The nanobody in this run covers a largely helical surface of a DinB-like domain-containing protein from Paenibacillus, where aromatic and aliphatic side chains lie among a few polar ones. The structures are all models, and each statement about binding rests on a calculated assessment of the interface, not on an experiment.

Target sequence: MEIELEVIQSMLVKFKSEGKWTLQAISQLSEEDITWSPNQESNSIANLVAHIRGCVHSRIETIFYDIADSRDRDKEFEYGLKMSIEEAYNMTKESFDIIIQYLEHLSFNPNLLLSQPFTNRPLLYSVK

Starting nanobody: EVQLVESGGGLVQAGGSLRLSCVASGIISPYSLLAWYRQPPGNERDWVATIFGKETEYADSVKGRFTVSRDNAKNTLYLQMNSLEPEDTATYYCWDRKNRIWGQGTLVTVSS

A model of the two together, with the target as the first chain:
């Protein structure tokens, strides 16, 4: 109810800010930084980026949006997985964009769409 | 630019059925919330149905009679309308939330 919408709105704010910061951080890395791991049992940044994108695919795209499953989970954890800065950036951006859009749709009230004055943006319909 | 075009409207007798289609001229994101609205003659535009991922929602006045669906491969949104009544007479519009665009509408007239 109202508490659930407030939680969704708080998550939206957090994901938008964390997404921006994460993308800025990736932009400052080299390919060596992205691929590096301290040992064969530890995940690199490349592994984490690929894993997060795979989780979003399985948990949101496949389950909720009924998009065909194309995930290769074993590849996400491959030791020495190579990933360019551009790939890491784009995968991370896709992950955040899908999550944010999903949360925006969860909070949308279609009955109030036409009552908004001239902004063409739906309002979140929560009680404070 | 994406444009939405509704079709399938027409004159039908009460108790009949129609299937409306809404075809996009560009790619409709599979992540987009899509909806049907209708505007009865002389009245405001009212919400009819929403499809968002696997979830569908319906206005109380159409529950059990109307079914919304989408075919992402064809960039098409559908509205199956059964057990039509004269009060269903309206211009029906599709809406794509992500692109914030409306179709131009298709007229459905239900005669008694």
């Amino acid at each position: 109810m109202e508490i659930e919408l407030e939680v969704i709105q708080s998550m939206l704010v957090k994901f938008k800010s964390e997404g921006k910061w994460t993308l800025q951080a990736i932009s400052q890395l080299s390919e060596e930084d992205i691929t590096w791991s301290p040992n064969q049992e530890s995940n690199s940044i490349a592994n984490l980026v690929a894993h997060i994108r795979g989780c979003v695919h399985s948990r949101i795209e496949t389950i909720f949006y009924d998009i065909a499953d194309s995930r290769d989970r074993d590849k996400e954890f491959e030791y020495g997985l190579k990933m360019s800065i551009e790939e890491a950036y784009n995968m991370t951006k896709e992950s955040f964009d899908i999550i944010i859009q999903y949360l925006e749709h969860l909070s949308f009230n279609p009955n109030l769409l036409l009552s908004q004055p001239f902004t063409n943006r739906p309002l979140l319909y929560s009680v404070k | 630019e994406v444009q939405l075009v509704e079709s399938g409207g027409g004159l039908v007798q009460a108790g009949g059925s129609l299937r409306l289609s809404c075809v996009a001229s560009g790619i409709i994101s599979p992540y987009s919330l899509l909806a049907w609205y209708r505007q009865p003659p002389g009245n405001e535009r009212d919400w009819v149905a929403t499809i968002f991922g696997k979830e569908t929602e319906y206005a109380d006045s159409v529950k059990g009679r109307f079914t919304v669906s989408r075919d992402n491969a064809k960039n098409t949104l559908y509205l199956q309308m059964n057990s039509l009544e004269p009060e269903d007479t309206a211009t029906y519009y599709c809406w794509d939330r992500k692109n914030r665009i409306w179709g131009q509408g298709t007229l459905v007239t239900v005669s008694s």

Numbering runs sequentially along each chain, without an antibody scheme. In the starting model, CDR1 reaches the target's E61, Y65, I67, I98, H105 and F108, while CDR2 lies along target residues I63 to D66 and against Y102, H105 and L106. CDR3 meets the target's H105, F108 and L113, and the framework covers its P110, L113 and L114. Each mutant is compared with the baseline, the best design up to that point.

## Mutant 1: G53F

Replacing the binder's G53 with phenylalanine greatly reduces predicted binding. This CDR2 glycine only grazes the target's F64 and Y65, and the mutant cannot be placed reliably. The loop may have no room for a ring, or may need a backbone conformation that glycine adopts most easily.

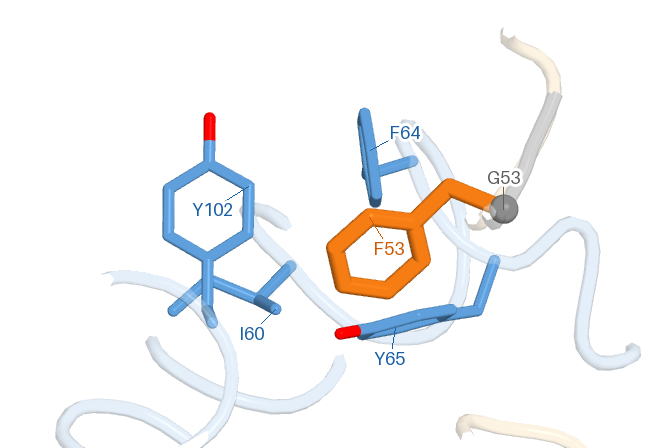
G53F is laid onto the earlier pose near target I60, F64, Y65 and Y102, with the old residue gray, the new one orange and the target's residues blue. In every panel, a dashed line is a polar contact in that particular model; the text counts only contacts that most of the models share.

## Mutant 2: Y31F

Y31F, in CDR1, is strongly disfavored by the calculation. The tyrosine hydrogen-bonds to the target's E61 and rests against Y65, I67 and I98, while its backbone bonds to H105. Phenylalanine lacks only the hydroxyl, yet yields no trustworthy pose. I infer that an aromatic ring in this arrangement depends on that polar link to E61.

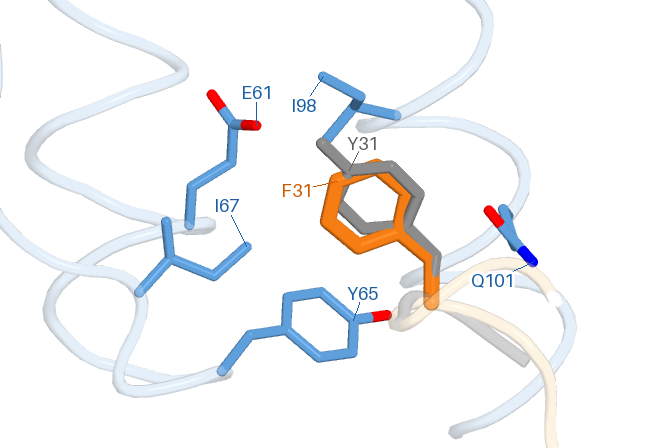
Y31F is shown with target E61, Y65, I67, I98 and Q101.

## Mutant 3: K54R

With K54R in CDR2, predicted binding is essentially unchanged. Arginine keeps the lysine's hydrogen bonds to the backbone of the target's I63 and F64. It gains a salt bridge to D66 but gives up packing against I63 and F64, which may be an even trade. The baseline keeps lysine.

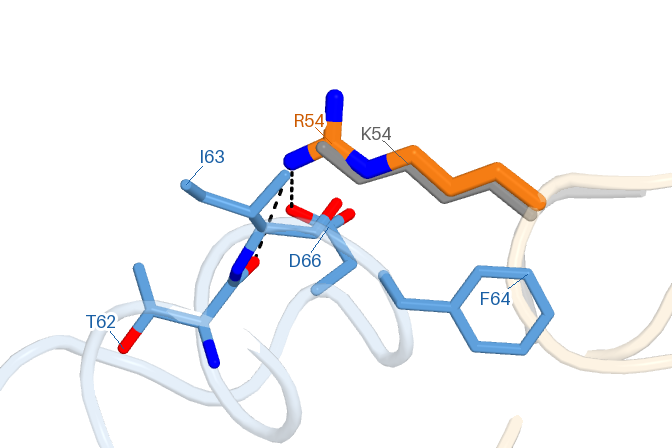
K54R appears beside target T62, I63, F64 and D66.

## Mutant 4: R97M

The CDR3 replacement R97M is about level with the baseline by the score and is not kept. Methionine lies against the target's H105 and F108 as arginine does, without the hydrogen bond to H105. Elsewhere, binder Y37 gains packing with target P110, and binder Y31 loses its backbone bond to H105. A positive charge seems unnecessary at position 97.

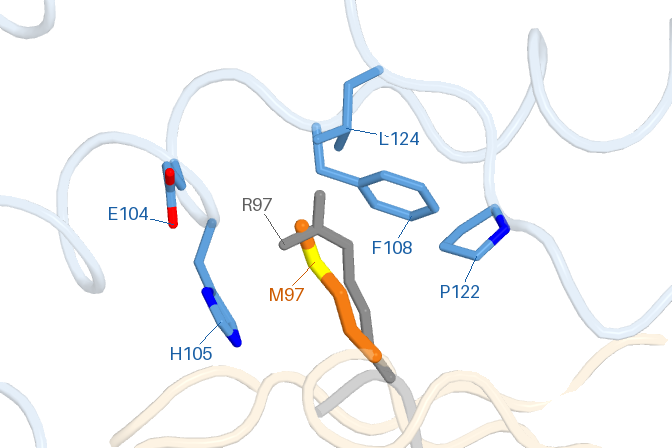
R97M is drawn with target E104, H105, F108, P122 and L124.

## Mutant 5: S32T and L33K

The CDR1 double mutant S32T and L33K is predicted to bind far more weakly. In the baseline, S32 only brushes the target's Q101 and H105, whereas L33 sits against H105 and F108 and bonds to H105 through its backbone. The mutant finds no dependable pose. A charge in that snug site could be costly, but the threonine may share the blame.

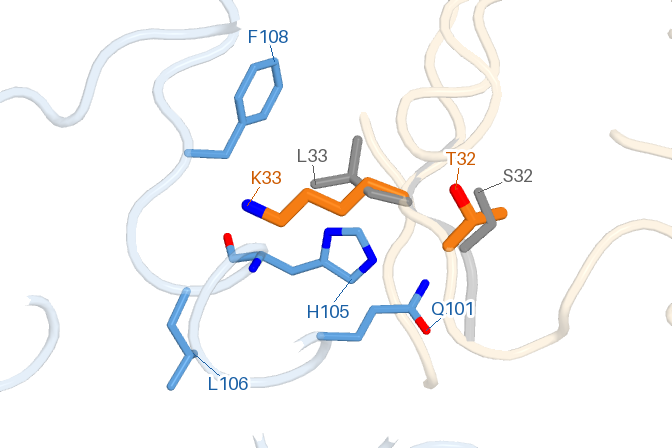
S32T and L33K are superimposed on the earlier pose, with target Q101, H105, L106 and F108.

## Mutant 6: R97G

R97G is expected to reduce affinity. Glycine removes the CDR3 side chain that covers the target's H105 and F108 and bonds to H105, and the placement becomes uncertain. Since methionine is tolerated, the loss probably reflects the missing side chain or a floppier loop more than the missing charge.

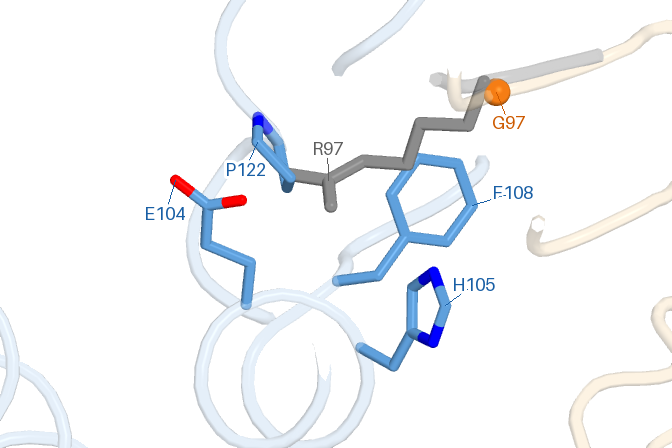
R97G is shown near target E104, H105, F108 and P122.

## Mutant 7: Y31S

Predicted binding is sharply reduced by Y31S, and no convincing complex emerges. Serine retains a hydroxyl, but is probably too short either to reach the target's E61 or to fill the space the tyrosine occupies among Y65, I67 and I98.

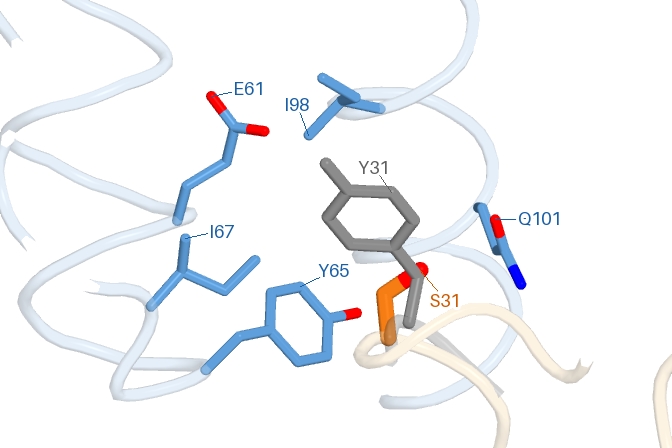
Y31S is laid onto the earlier pose among target E61, Y65, I67, I98 and Q101.

## Mutant 8: W95D

W95D, at the base of CDR3, is much inferior by the score. The tryptophan rests on the target's F108 and L113, and with aspartate the docking is unreliable. A small carboxylate is presumably a poor substitute here, covering little of this hydrophobic patch and costing energy to strip of water.

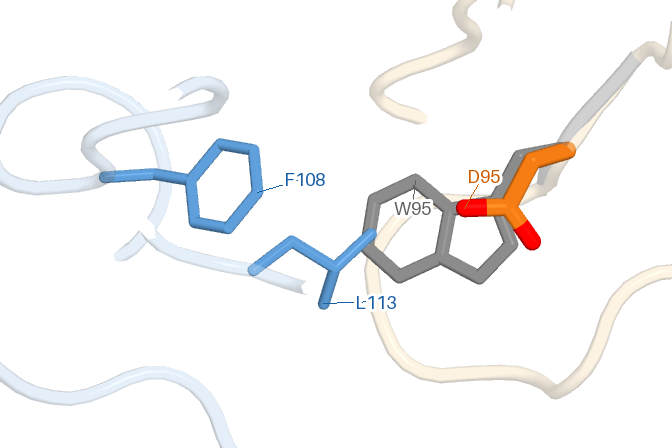
W95D is overlaid on the earlier pose beside target F108 and L113.

## Mutant 9: Y31I and S32E

Together, Y31I and S32E are heavily disfavored by the calculation, which leaves the pose unresolved. Isoleucine cannot reproduce the tyrosine's bond to the target's E61, and glutamate puts a charge where serine just skims Q101 and H105. Either CDR1 replacement could be responsible.

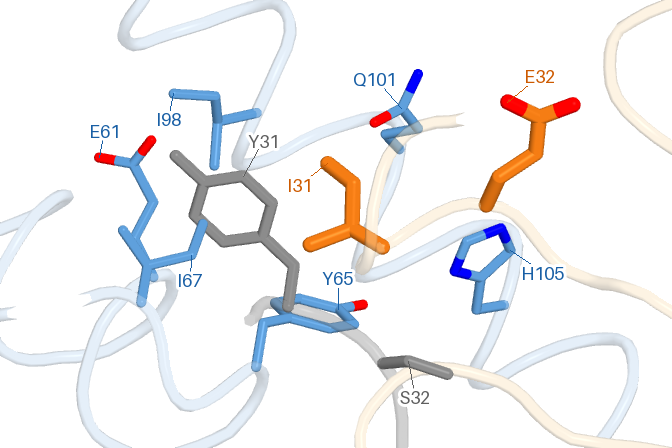
Y31I and S32E are shown with target E61, Y65, I67, I98, Q101 and H105.

## Mutant 10: P30V and K54V

Combining P30V in CDR1 with K54V in CDR2 leaves predicted binding about where it was, so neither is kept. V30 makes only glancing contact with the target's Y65 and I67, where proline sits against I67. V54 loses the lysine's contacts with I63 and D66 but still lies against F64 and keeps the backbone-to-backbone bond to it. Binder K98 also gains a bond to target Q101. That backbone pairing may matter more than the side chain at position 54.

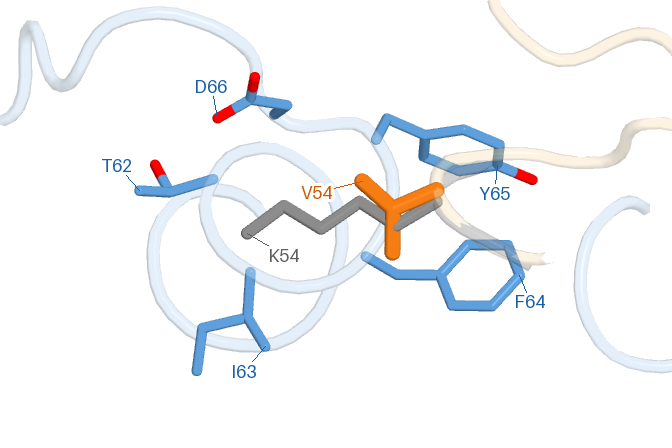
K54V is drawn with target T62, I63, F64, Y65 and D66.

## Mutant 11: Y31R and R97E

The mutant carrying Y31R and R97E is predicted to bind more tightly and becomes the baseline. R31 forms a salt bridge with the target's E61 and a hydrogen bond to Q101, keeping the contacts with Y65, I98 and H105 but not I67. Its long stem and charged tip plausibly suit this mixed site. E97 still bonds to H105, though without the arginine's packing against H105 and F108.

The pose also shifts: binder F52 leaves target Y65 and Y102, and binder W95 leaves F108. Neither replacement can be credited alone.

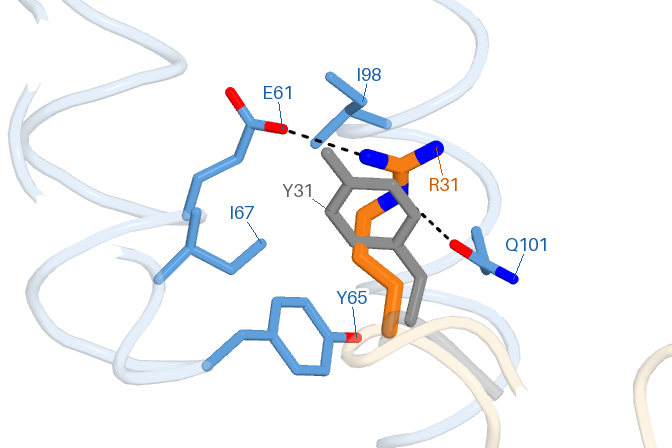
Y31R is shown among target E61, Y65, I67, I98 and Q101.

## Mutant 12: F52L

F52L, in CDR2, is neither favored nor disfavored by the calculation, and phenylalanine stays. Leucine keeps contact with the target's F64 and H105 and exchanges L106 for Y65. Binder R31 gains packing with Q101 but loses its backbone bond to H105, while binder L33 and E55 pull away from H105 and F64, respectively. A smaller hydrophobic side chain apparently serves about as well.

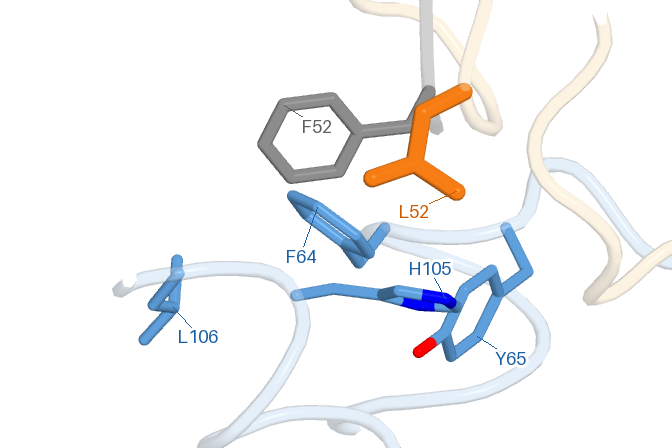
F52L appears with target F64, Y65, H105 and L106.

## Mutant 13: R31L

R31L is expected to enhance affinity, and it is carried forward alongside E97. Leucine gives up the salt bridge to the target's E61 and the contacts with I98 and H105. It nestles against Y65 and I67 and bonds to Q101 through its backbone, while binder W95 regains F108.

A bond to E61 is therefore dispensable in this background, perhaps because leucine fits the hydrophobic part of the site without burying a charge. The phenylalanine, serine and isoleucine mutants all carried R97 and preceded the shift in pose, so both shape and context may explain the difference.

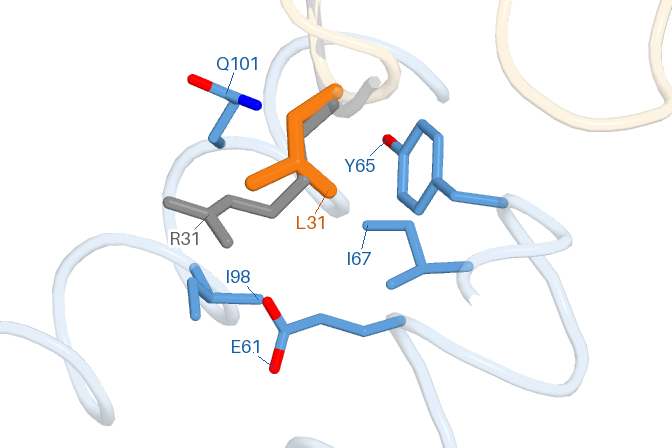
R31L is drawn with target E61, Y65, I67, I98 and Q101.

## Mutant 14: P30Y and G53V

With P30Y and G53V, predicted binding is drastically reduced and the nanobody has no well-defined placement. The baseline has proline against the target's I67 and glycine just within reach of F64 and Y65. The result echoes G53F and is consistent with a need for glycine in CDR2, although the bulky tyrosine in CDR1 may contribute.

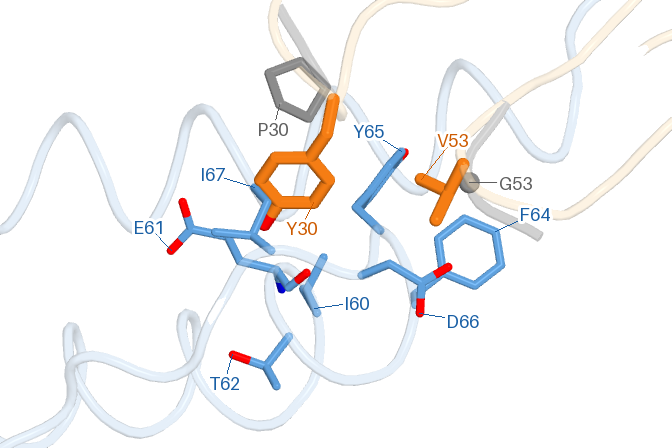
P30Y and G53V are laid onto the earlier pose beside target I60, E61, T62 and F64 to I67.

## Mutant 15: F52W

F52W is superior by the score and joins L31 and E97 in the baseline. Tryptophan keeps the phenylalanine's contacts with the target's H105 and L106, lets go of F64, and reaches Y65 and Y102. Its broader ring probably spans this aromatic patch better. Farther away, binder R45 and W102 now meet target F118, and binder I101 meets N120, so part of the gain may come from that loop.

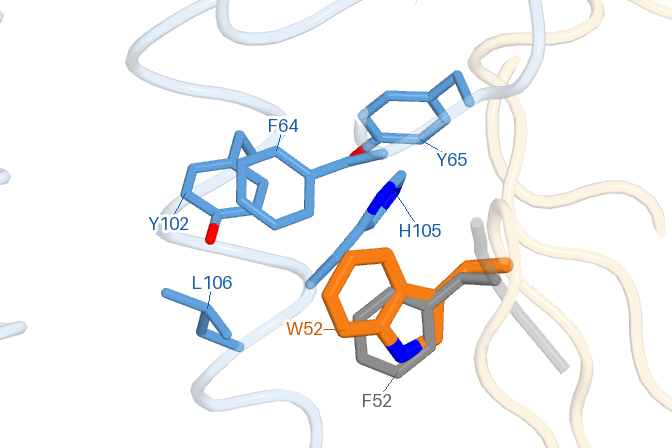
F52W is shown among target F64, Y65, Y102, H105 and L106.

## Mutant 16: L33I

The CDR1 mutant L33I is predicted to bind much more weakly. Isoleucine touches the target's H105 and F108 just as leucine does, and the only contact lost is between binder T50 and F108. That hardly explains so large a drop. Branching next to the backbone may fit poorly here.

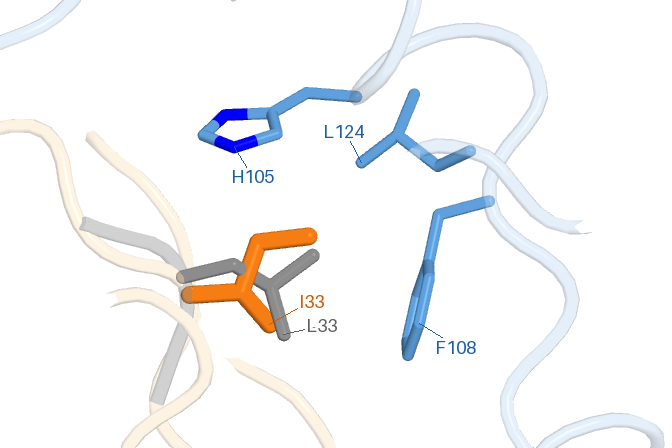
L33I is drawn with target H105, F108 and L124.

## Mutant 17: P30F

P30F is disfavored by the calculation. Phenylalanine still meets the target's I67, but binder T50 loses F108, binder I101 loses N120, and the backbone of binder W102 no longer bonds to N120. These losses lie away from the replacement, suggesting that a large ring in CDR1 slightly alters how the nanobody sits.

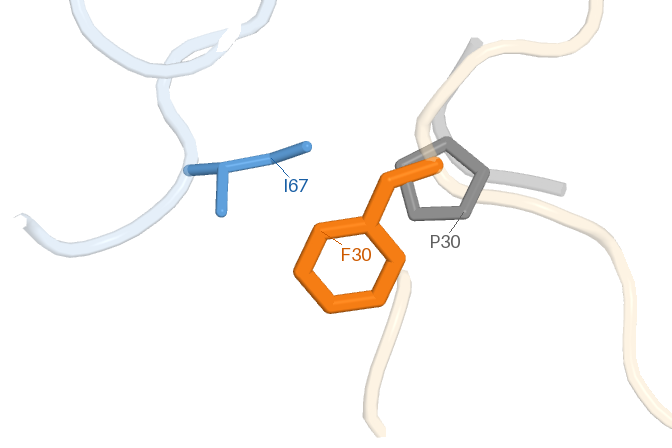
P30F appears beside target I67.

## Mutant 18: L33S

L33S is expected to reduce affinity severely, and the model offers no credible pose. Serine is small and polar, and probably leaves a gap where leucine covers the target's H105 and F108. Taken with the isoleucine result, this suggests that both the size and the shape of leucine matter.

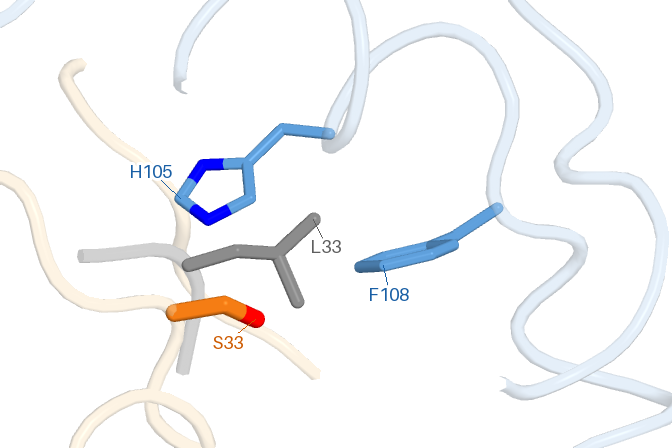
L33S is shown with target H105 and F108.

## Mutant 19: R100N

Predicted binding is practically unchanged by R100N in CDR3, and arginine is retained. The arginine lies against the target's R121, whereas asparagine only skirts the loop from T119 to P122. Binder I101 and W102 also lose their contacts with N120. This edge of the interface seems to contribute little.

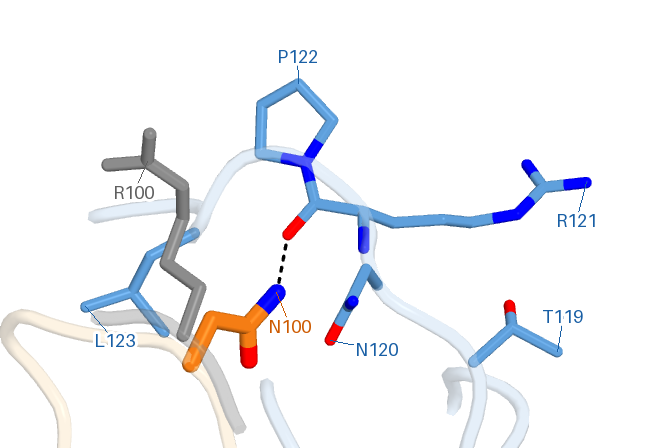
R100N is drawn along target T119, N120, R121, P122 and L123.

## What the target asks of a binder

The best design is mutant 15, which differs from the start by Y31L, F52W and R97E. It is far superior to the starting nanobody by the score, although its modelled interface carries only moderate confidence.

Final nanobody: EVQLVESGGGLVQAGGSLRLSCVASGIISPLSLLAWYRQPPGNERDWVATIWGKETEYADSVKGRFTVSRDNAKNTLYLQMNSLEPEDTATYYCWDEKNRIWGQGTLVTVSS

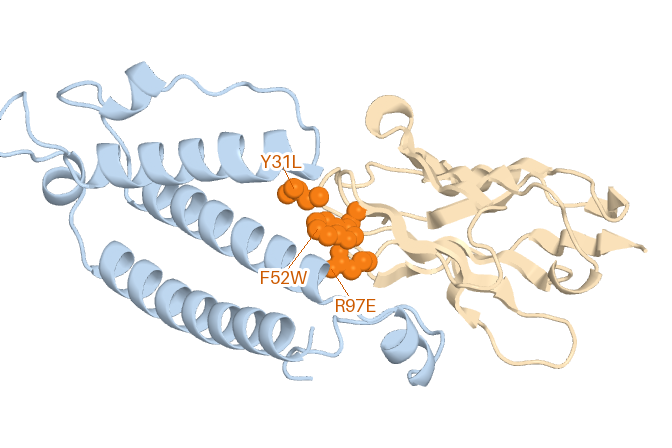
The final complex has the target in pale blue, the binder in pale orange and the side chains that differ from the start as orange spheres.

The predictions favor well-fitted hydrophobic cover around the target's Y65, H105 and F108. On the binder, that means leucine at 33 against H105 and F108, tryptophan at 52 across Y65, Y102, H105 and L106, and tryptophan at 95 over F108 and L113. With E97 present, leucine at 31 against Y65 and I67 is preferred to a salt bridge with E61. Glutamate at 97 bonds to the target's Q101 and H105, though its own benefit is never isolated. Framework residues Y37, R45, W47 and W102 cover the target's P110, L113, L114 and F118, but are untested.

Binder positions 54 and 100 look more forgiving, with every variant at 54 keeping the backbone bond to the target's F64. The calculations argue against adding bulk at G53, an aromatic ring at 30, serine or isoleucine at 33, aspartate at 95 and glycine at 97. In the starting background, they also disfavor phenylalanine or serine at 31.